A tryptophan lies partway along one helix of this target, a WXG100 family type VII secretion target from Streptomyces, in a long site that mixes hydrophobic and charged side chains. The binder was a helical miniprotein of 93 residues. Every structure and every verdict on binding here came from computation, and none from experiment.

Target sequence: MADPELQELSKRATQLRSLADHIDGLADSPHKYATTTMKKWAGPHADHTRGELKKWQTKCHDVAEELRKEARECDKTVKEAKKP

Starting binder: SDEEELEELLLVFLAEVAALTTALKRTGVTGLVKPVQKLLFDLIAIVFSAPSGNPDNAEKIIEEIKKRAEKTPNPDVKEQLEEIIRVIKKLMA

The predicted pose of the binder on its target:
Amino acid sequence: MADPELQELSKRATQLRSLADHIDGLADSPHKYATTTMKKWAGPHADHTRGELKKWQTKCHDVAEELRKEARECDKTVKEAKKP
Amino acid sequence: SDEEELEELLLVFLAEVAALTTALKRTGVTGLVKPVQKLLFDLIAIVFSAPSGNPDNAEKIIEEIKKRAEKTPNPDVKEQLEEIIRVIKKLMA
Repeated sequence: MADPELQELSKRATQLRSLADHIDGLADSPHKYATTTMKKWAGPHADHTRGELKKWQTKCHDVAEELRKEARECDKTVKEAKKP
Repeated sequence: SDEEELEELLLVFLAEVAALTTALKRTGVTGLVKPVQKLLFDLIAIVFSAPSGNPDNAEKIIEEIKKRAEKTPNPDVKEQLEEIIRVIKKLMA
């Protein structure tokens, strides 16, 4: 049986991965909408907005990866605590 | 219209990002709260650029967020949506 502190770290890792997955699931949609559904929306303003939504998509993926990195650190701590 | 579809999509993302901030604080990993909040602020900034600075669009966005805040059964999401409104008002001041 893991002690309460190790159980909290395991729960934290699961929560962080769930948050990362949620961010990744949201990341693509605004740019995709602006380039496919709204493809007839045209002009310098439309082009700028599509570019900004692409940058936002990349930022979302970067943040999701930072959350996963923290989840891996939590898992590493739990694994190290269980070693003899 | 296409702009209305984008605005509705952005409202969903704003609420989701605000809820993610709350959930992240509960994990105790506070160092990642600001990066997640920045996703929210960046998306808000894109929304206002998309309407070309039209003040009526900003009021529409605030009103749509208010409607969603009144209808959500989750008090944490309601609080985050109200905080988003305060942030938007500060950005527009």

The binder's first helix ran along the target from Met38 past Pro30 and His22 to Arg12. Its second helix lay against the target's other side of the site, from Glu70 past that tryptophan, Trp56, to Glu52. Each variant was built on the best design so far, the incumbent, and compared with it. Mutations always refer to the binder.

The first variant was Leu32Pro/Pro51Arg. Leu32, in the second helix, rested on target Glu66, Leu67 and Glu70, while Pro51 sat in a loop with no steady partner. Predicted affinity was about the same, and the starting design stayed. The new proline kept Leu67 and Glu70, and binder Pro35 picked up Val63 and Glu66, perhaps offsetting the smaller side chain. Arg51 found no partner.

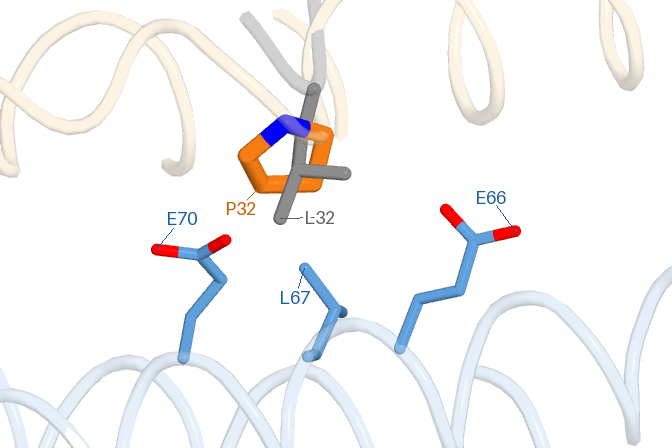
Leu32Pro beside target Glu66, Leu67 and Glu70, with the old side chain gray, the new one orange and the target's residues blue. Throughout, dashed lines are the polar contacts of just the one model drawn; the discussion ignores those that don't recur across predictions.

Leu6Phe/Phe13Leu/Leu39Phe exchanged hydrophobic residues on both helices. Leu6 touched target Met38, and Phe13 covered Leu26, Ser29 and Pro30. Leu39 lay against Lys59, Cys60 and Val63, with a backbone hydrogen bond to Trp56. The variant was predicted to bind far worse. No reliable placement of the binder emerged, so contacts could not identify the cause.

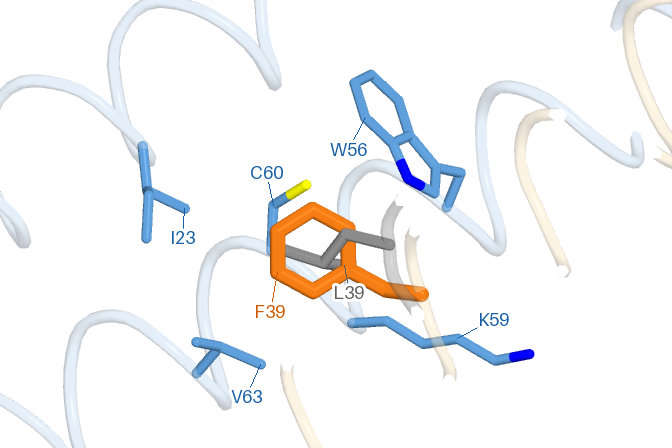
Leu39Phe with target Ile23, Trp56, Lys59, Cys60 and Val63.

In Leu10Met/Gly53His, neither original residue, one in the first helix and one in a loop, had a steady target contact. Predicted affinity was higher, and this variant became the incumbent. Met10 reached target Pro30 and Tyr33, while His53 stayed clear. Nearby, binder Glu5 and Leu9 gained Met38 and Phe13 gained Tyr33, although Leu20 lost Leu19. Methionine's flexible, nonpolar chain plausibly suited the two rings, but neither mutation was tested alone.

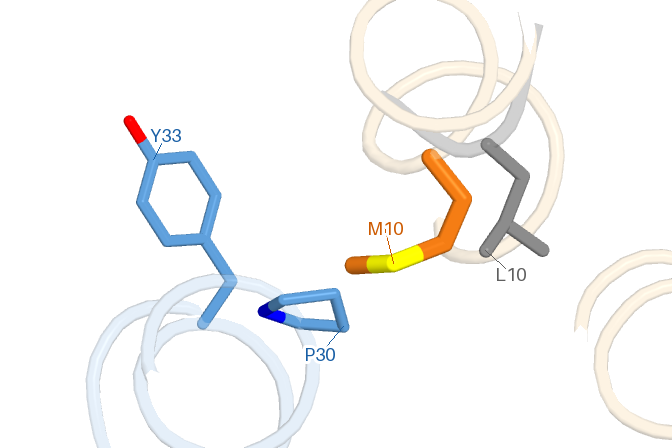
Leu10Met with target Pro30 and Tyr33.

Glu3Lys/Phe13Met/Leu20Arg altered the first helix, where Glu3 met target His45, Phe13 met Ser29, Pro30 and Tyr33, and Leu20 met His22 and Ile23. These mutations were predicted to destabilize the complex greatly. Lys3 only grazed Met38, Met13 touched Leu26 and Pro30, and Arg20 kept just His22. Putting a charge beside hydrophobic Ile23 and removing an aromatic ring were both likely costs.

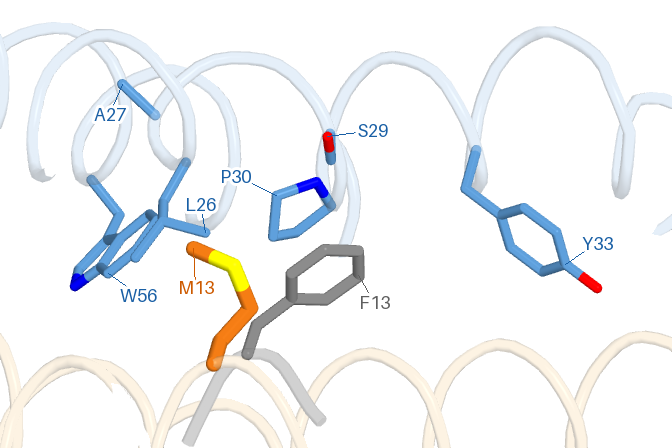
Phe13Met among target Leu26, Ser29, Pro30, Tyr33 and Trp56.

Next came Glu5Ser/Leu32Lys/Asp42Ser. Glu5 leaned on target Met38, Leu32 on Glu66, Leu67 and Glu70, and Asp42 formed a salt bridge with Lys59. Predicted affinity was lower. The binder shifted, both serines made only glancing contact, and Lys32 touched Leu67 and Glu70 without forming a salt bridge. The ion pair at Lys59 was thus lost with nothing to replace it, which may explain part of the decline.

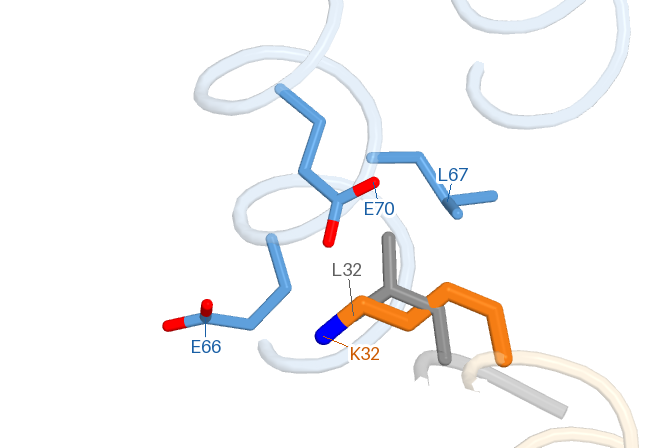
Leu32Lys beside target Glu66, Leu67 and Glu70.

Leu20Ile/Ser49Gly/Ala50Ile combined a helix mutation with two in a loop. Leu20 touched target His22 and Ile23, Ser49 brushed His45, and Ala50 had no steady partner. The variant was predicted to bind far better and replaced the incumbent, carrying Met10 and His53 along. Ile20 added Leu19 to its neighbors, and binder Ala23 also met Leu19. Isoleucine branches closer to the backbone than leucine and may have fitted this patch more snugly. Gly49 and Ile50 made no steady contact, but could have contributed through the loop's shape.

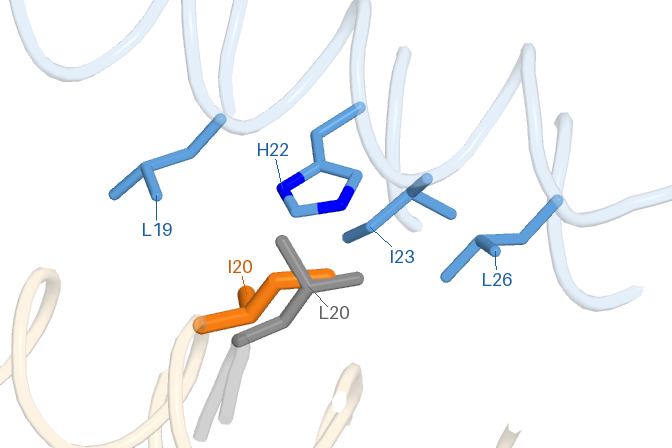
Leu20Ile with target Leu19, His22, Ile23 and Leu26.

Asp2Gln/Thr27Met/Pro35Leu followed. At opposite ends of the first helix, Asp2 lay against target Trp41, and Thr27 touched Gln15 and made a backbone hydrogen bond to Arg12. Pro35 skimmed Val63. Predicted affinity was much lower. Gln2 hydrogen-bonded to the Trp41 backbone, Met27 reached Leu16 and Leu19, and Leu35 met Val63 and Glu66. However, the Arg12 bond vanished and binder Val29 lost Arg12 and Leu16, suggesting that the larger side chains displaced an existing fit.

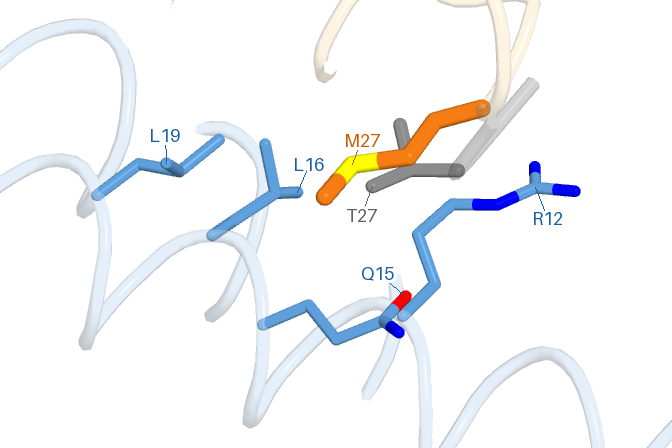
Thr27Met with target Arg12, Gln15, Leu16 and Leu19.

Val17Leu/Thr27Met paired the same threonine mutation with one at a valine that had no steady target contact. The pair was predicted to bind worse. Leu17 grazed target Leu26 and Trp56, and Met27 kept the Arg12 bond while spreading onto Leu16 and Leu19. Binder Leu24 lost Leu67 and Val29 lost Glu70, so added bulk may have eased this end away from the target.

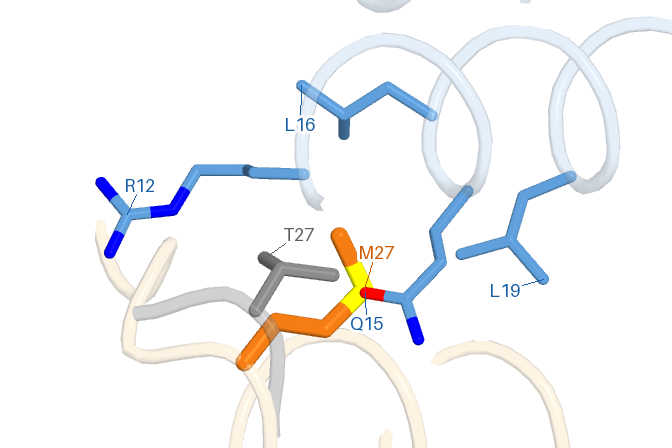
Thr27Met and the surrounding target Arg12, Gln15, Leu16 and Leu19.

Asp2Gln/Glu3Val/Thr27Met removed the acids touching target Trp41 and His45, along with the threonine beside Arg12 and Gln15. A large destabilization of the complex was predicted. Gln2 moved to Met38, Val3 made only faint contact, and Met27 again broadened its reach. Binder Phe13 left Ser29 and Pro30 for Trp56, and binder Lys38 approached the like-charged Lys59, either of which could have hurt.

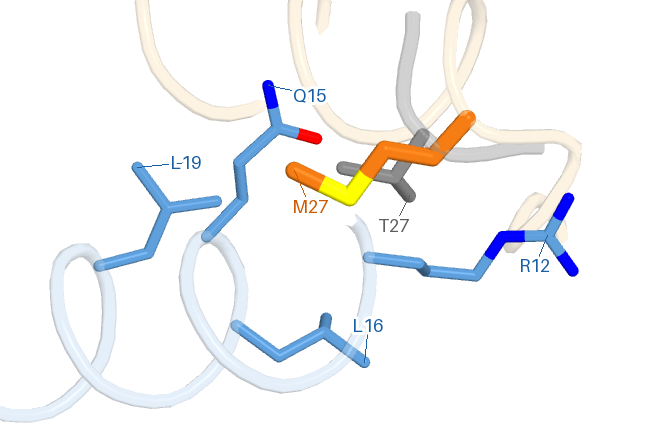
Thr27Met near target Arg12, Gln15, Leu16 and Leu19.

Asp2Gln/Thr27Met left Glu3 in place, changing only the residues at target Trp41 and at Arg12 and Gln15. Predicted affinity was again far lower, so Glu3Val was not needed for a large loss. Gln2 touched Met38 and Trp41, and Met27 kept its broad contacts, but Phe13 made the same move to Trp56. Changes at the helix ends apparently disturbed its middle.

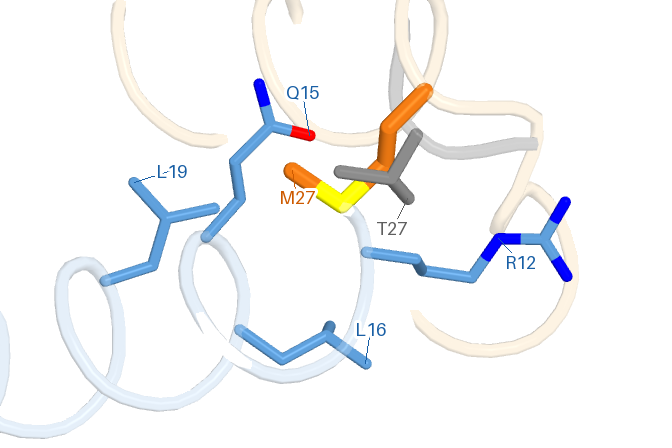
Thr27Met facing target Arg12, Gln15, Leu16 and Leu19.

Val36Ile/Ile46Val added one carbon and removed another along the second helix. Val36 lightly touched target Ile23 and Val63, while Ile46 rested on Glu52, Leu53 and Trp56. The variant was predicted to bind much worse. Ile36 settled against Ile23, but Val46 no longer reached Trp56, and binder Leu24 lost Leu67. Uncovering part of the tryptophan was a plausible cost, though crowding by Ile36 could also have mattered.

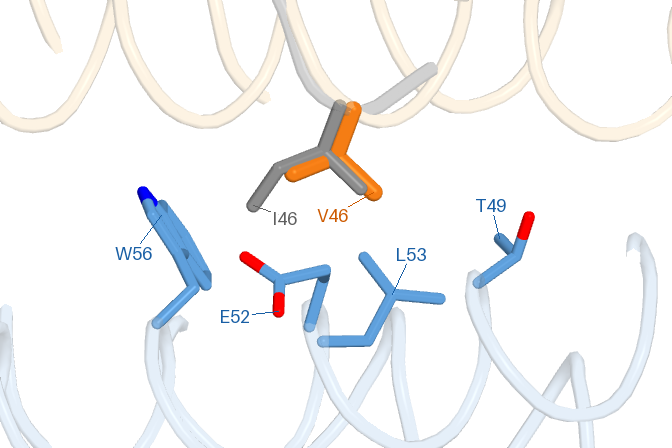
Ile46Val with target Thr49, Glu52, Leu53 and Trp56.

In Glu16His/Leu43Arg, the original glutamate hydrogen-bonded to target His22 and touched Leu26, and the leucine bridged Pro30 and Trp56. Predicted affinity fell sharply. His16 kept both neighbors but lost the hydrogen bond. Arg43 gained a salt bridge with Glu52 and stayed on Trp56, but left Pro30. An exposed ion pair competes with water, and probably could not repay the lost bond and nonpolar packing.

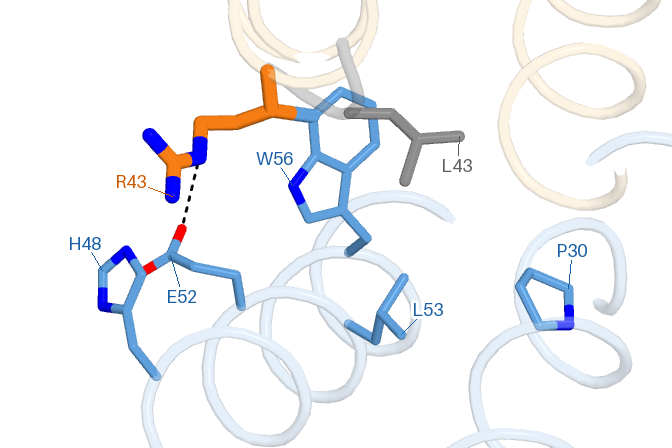
Leu43Arg among target Pro30, Glu52, Leu53 and Trp56.

Glu3Val/Thr27Met/Val87Glu changed the partners of target His45 and of Arg12 and Gln15, plus a fourth-helix valine with no steady target contact. It was predicted to bind worse. Val3 merely brushed Met38, Met27 extended to Leu16 and Leu19, and Glu87 found no partner. Once more binder Phe13 traded Ser29 and Pro30 for Trp56, a possible sign of a displaced helix.

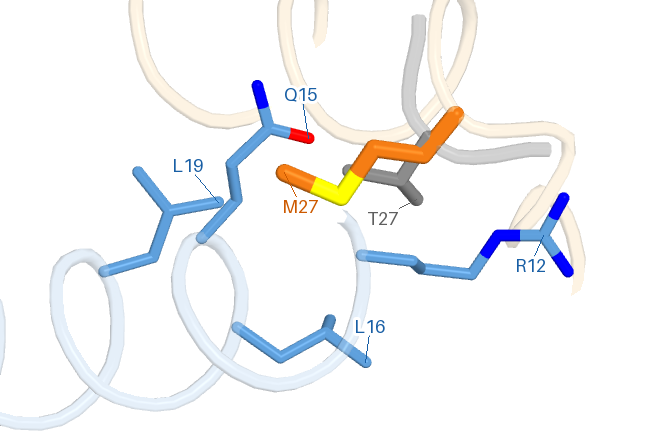
Thr27Met alongside target Arg12, Gln15, Leu16 and Leu19.

Leu6Met/Glu16Ile/Leu39Met changed the leucine on target Met38 and Trp41, the glutamate bonded to His22, and the leucine at Trp56, Lys59, Cys60 and Val63. The set was predicted to destabilize the complex severely. The binder moved: Met6 met Trp41 and His45, Ile16 kept only Leu26, and Met39 exchanged Lys59 for Ile23. Isoleucine's side chain cannot hydrogen-bond, so losing His22 may have helped the helix slip.

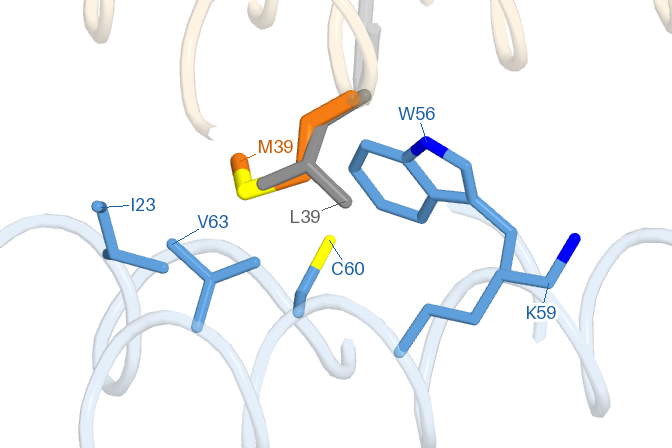
Leu39Met with target Ile23, Trp56, Lys59, Cys60 and Val63.

Thr27Met/Pro35Met replaced the threonine at target Arg12 and Gln15 and the proline skimming Val63. Predicted affinity was lower. Met27 kept the Arg12 bond and added Leu16, and Met35 met Val63 and Glu66, but binder Val29 lost Arg12 and Leu16. Met27 had consistently widened its own contacts in variants predicted to bind worse, which made it a suspect, although it was never tested alone.

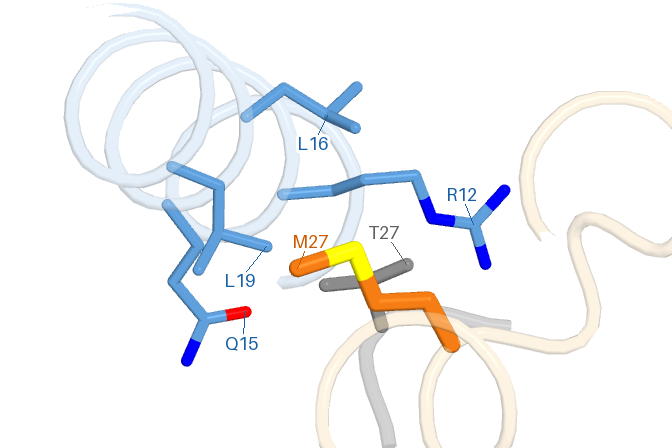
Thr27Met set against target Arg12, Gln15, Leu16 and Leu19.

Glu16Ile/Leu43Asn made the polar partner of target His22 nonpolar, and the nonpolar partner of Pro30 and Trp56 polar. The predicted result was much worse binding. In a shifted complex, Ile16 touched Leu26, Pro30 and Trp56, while Asn43 kept only Trp56. Both binder residues 16 and 20 lost His22, supporting the idea that the glutamate helped align the helix.

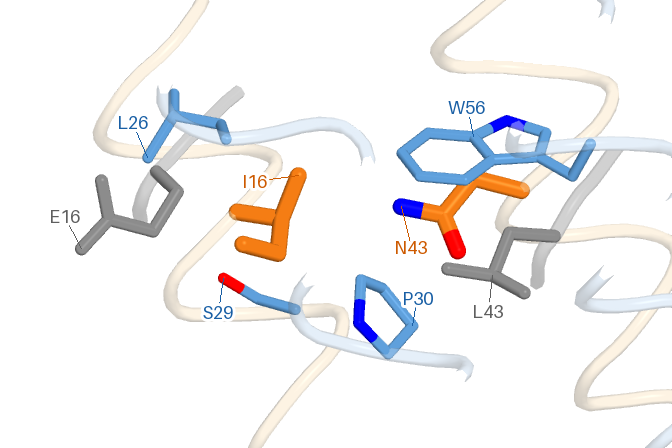
Glu16Ile/Leu43Asn with target Leu26, Ser29, Pro30 and Trp56, the old binder superimposed on the new pose.

Phe13Trp/Glu16Phe/Leu24Arg acted on first-helix residues touching target Ser29 and Pro30, His22 and Leu26, and Leu19 and Leu67, respectively. Predicted affinity was far lower. The binder shifted, Trp13 and Arg24 had no steady contact, and Phe16 lay on Leu26 and Trp56. The bulkier rings may not have fitted, and arginine was a poor chemical match for two leucines.

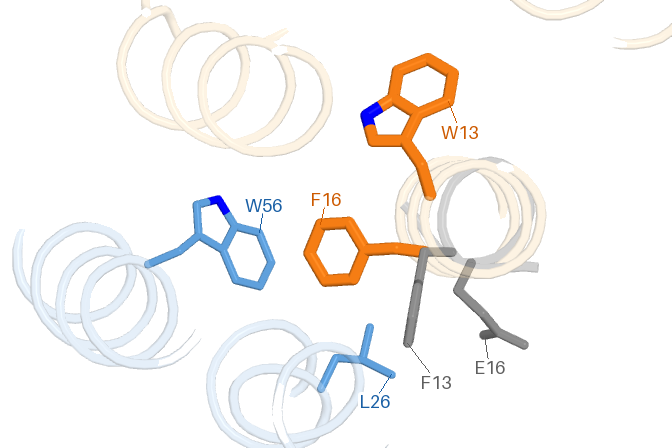
Glu16Phe and Phe13Trp with target Leu26 and Trp56, the old binder superimposed on the new pose.

Leu6Phe/Leu39Arg/Leu43Asp replaced the leucine on target Met38 and Trp41 and both leucines flanking Trp56. It was predicted to bind far worse. Phe6 added Tyr33, Ala34, Thr49 and Leu53, but Arg39 lost Cys60, Val63 and the backbone hydrogen bond, and Asp43 scarcely reached Trp56. Charges on this hydrophobic surface likely outweighed anything the ring gained.

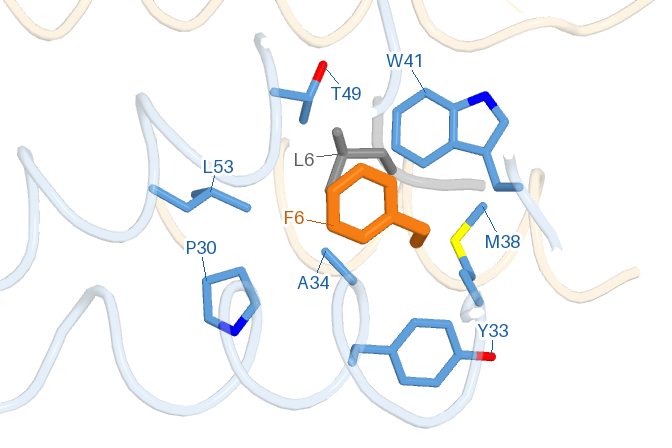
Leu6Phe among target Tyr33, Ala34, Met38, Trp41, Thr49 and Leu53.

Leu6Met/Glu16Gln/Leu24Tyr changed the residues at target Met38 and Trp41, at His22 and Leu26, and at Leu19 and Leu67. These mutations were predicted to destabilize the complex strongly. With the binder displaced, Met6 touched Trp41, His45 and Thr49, and Tyr24 only grazed Leu19. Gln16 bonded to the Leu26 backbone instead of His22, hinting that the glutamate's charge mattered as well as its shape.

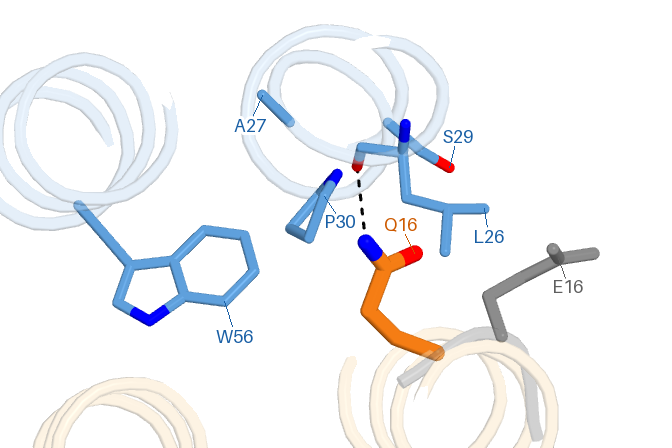
Glu16Gln with target Leu26, Ser29, Pro30 and Trp56, the old binder superimposed on the new pose.

The best design overall was therefore Leu10Met/Leu20Ile/Ser49Gly/Ala50Ile/Gly53His. It was predicted to bind far better than the start, with a confidently modelled interface, although Met10 no longer held a steady target contact.

Final binder: SDEEELEELMLVFLAEVAAITTALKRTGVTGLVKPVQKLLFDLIAIVFGIPSHNPDNAEKIIEEIKKRAEKTPNPDVKEQLEEIIRVIKKLMA

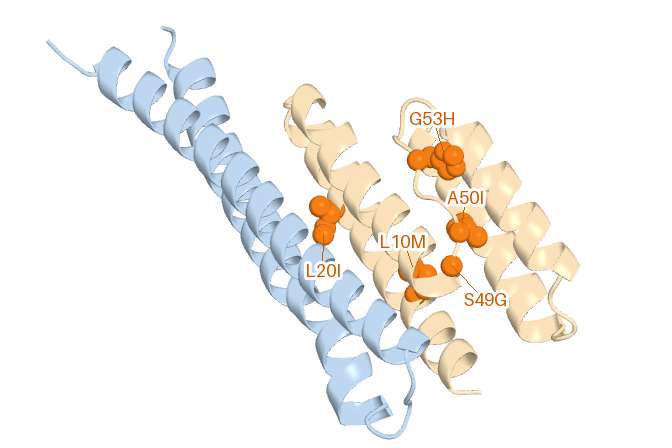
The final complex, with the target pale blue, the binder pale orange and the side chains that differ from the start as orange spheres.

The predictions favored a continuous strip of closely fitted hydrophobic side chains, though grouped mutations left each position's share uncertain. On the binder's first helix, that meant Leu6 at target Met38 and Trp41, Phe13 at Ser29 and Pro30, Ile20 at Leu19, His22 and Ile23, and Leu24 at Leu19 and Leu67. On the second, it meant Leu39, Leu43 and Ile46 around target Trp56, while position 32 appeared to tolerate proline. The favored polar residues were binder Glu16 bonded to His22, Asp42 paired with Lys59, the small Thr27 beside Arg12, and Asp2 and Glu3 near Trp41 and His45.

The predictions disfavored variants that put charges at binder positions 20, 24, 39 or 43, shortened Ile46, replaced Glu16, or added bulk at 27. Extra contacts from one larger side chain were a poor guide when its neighbors lost their own.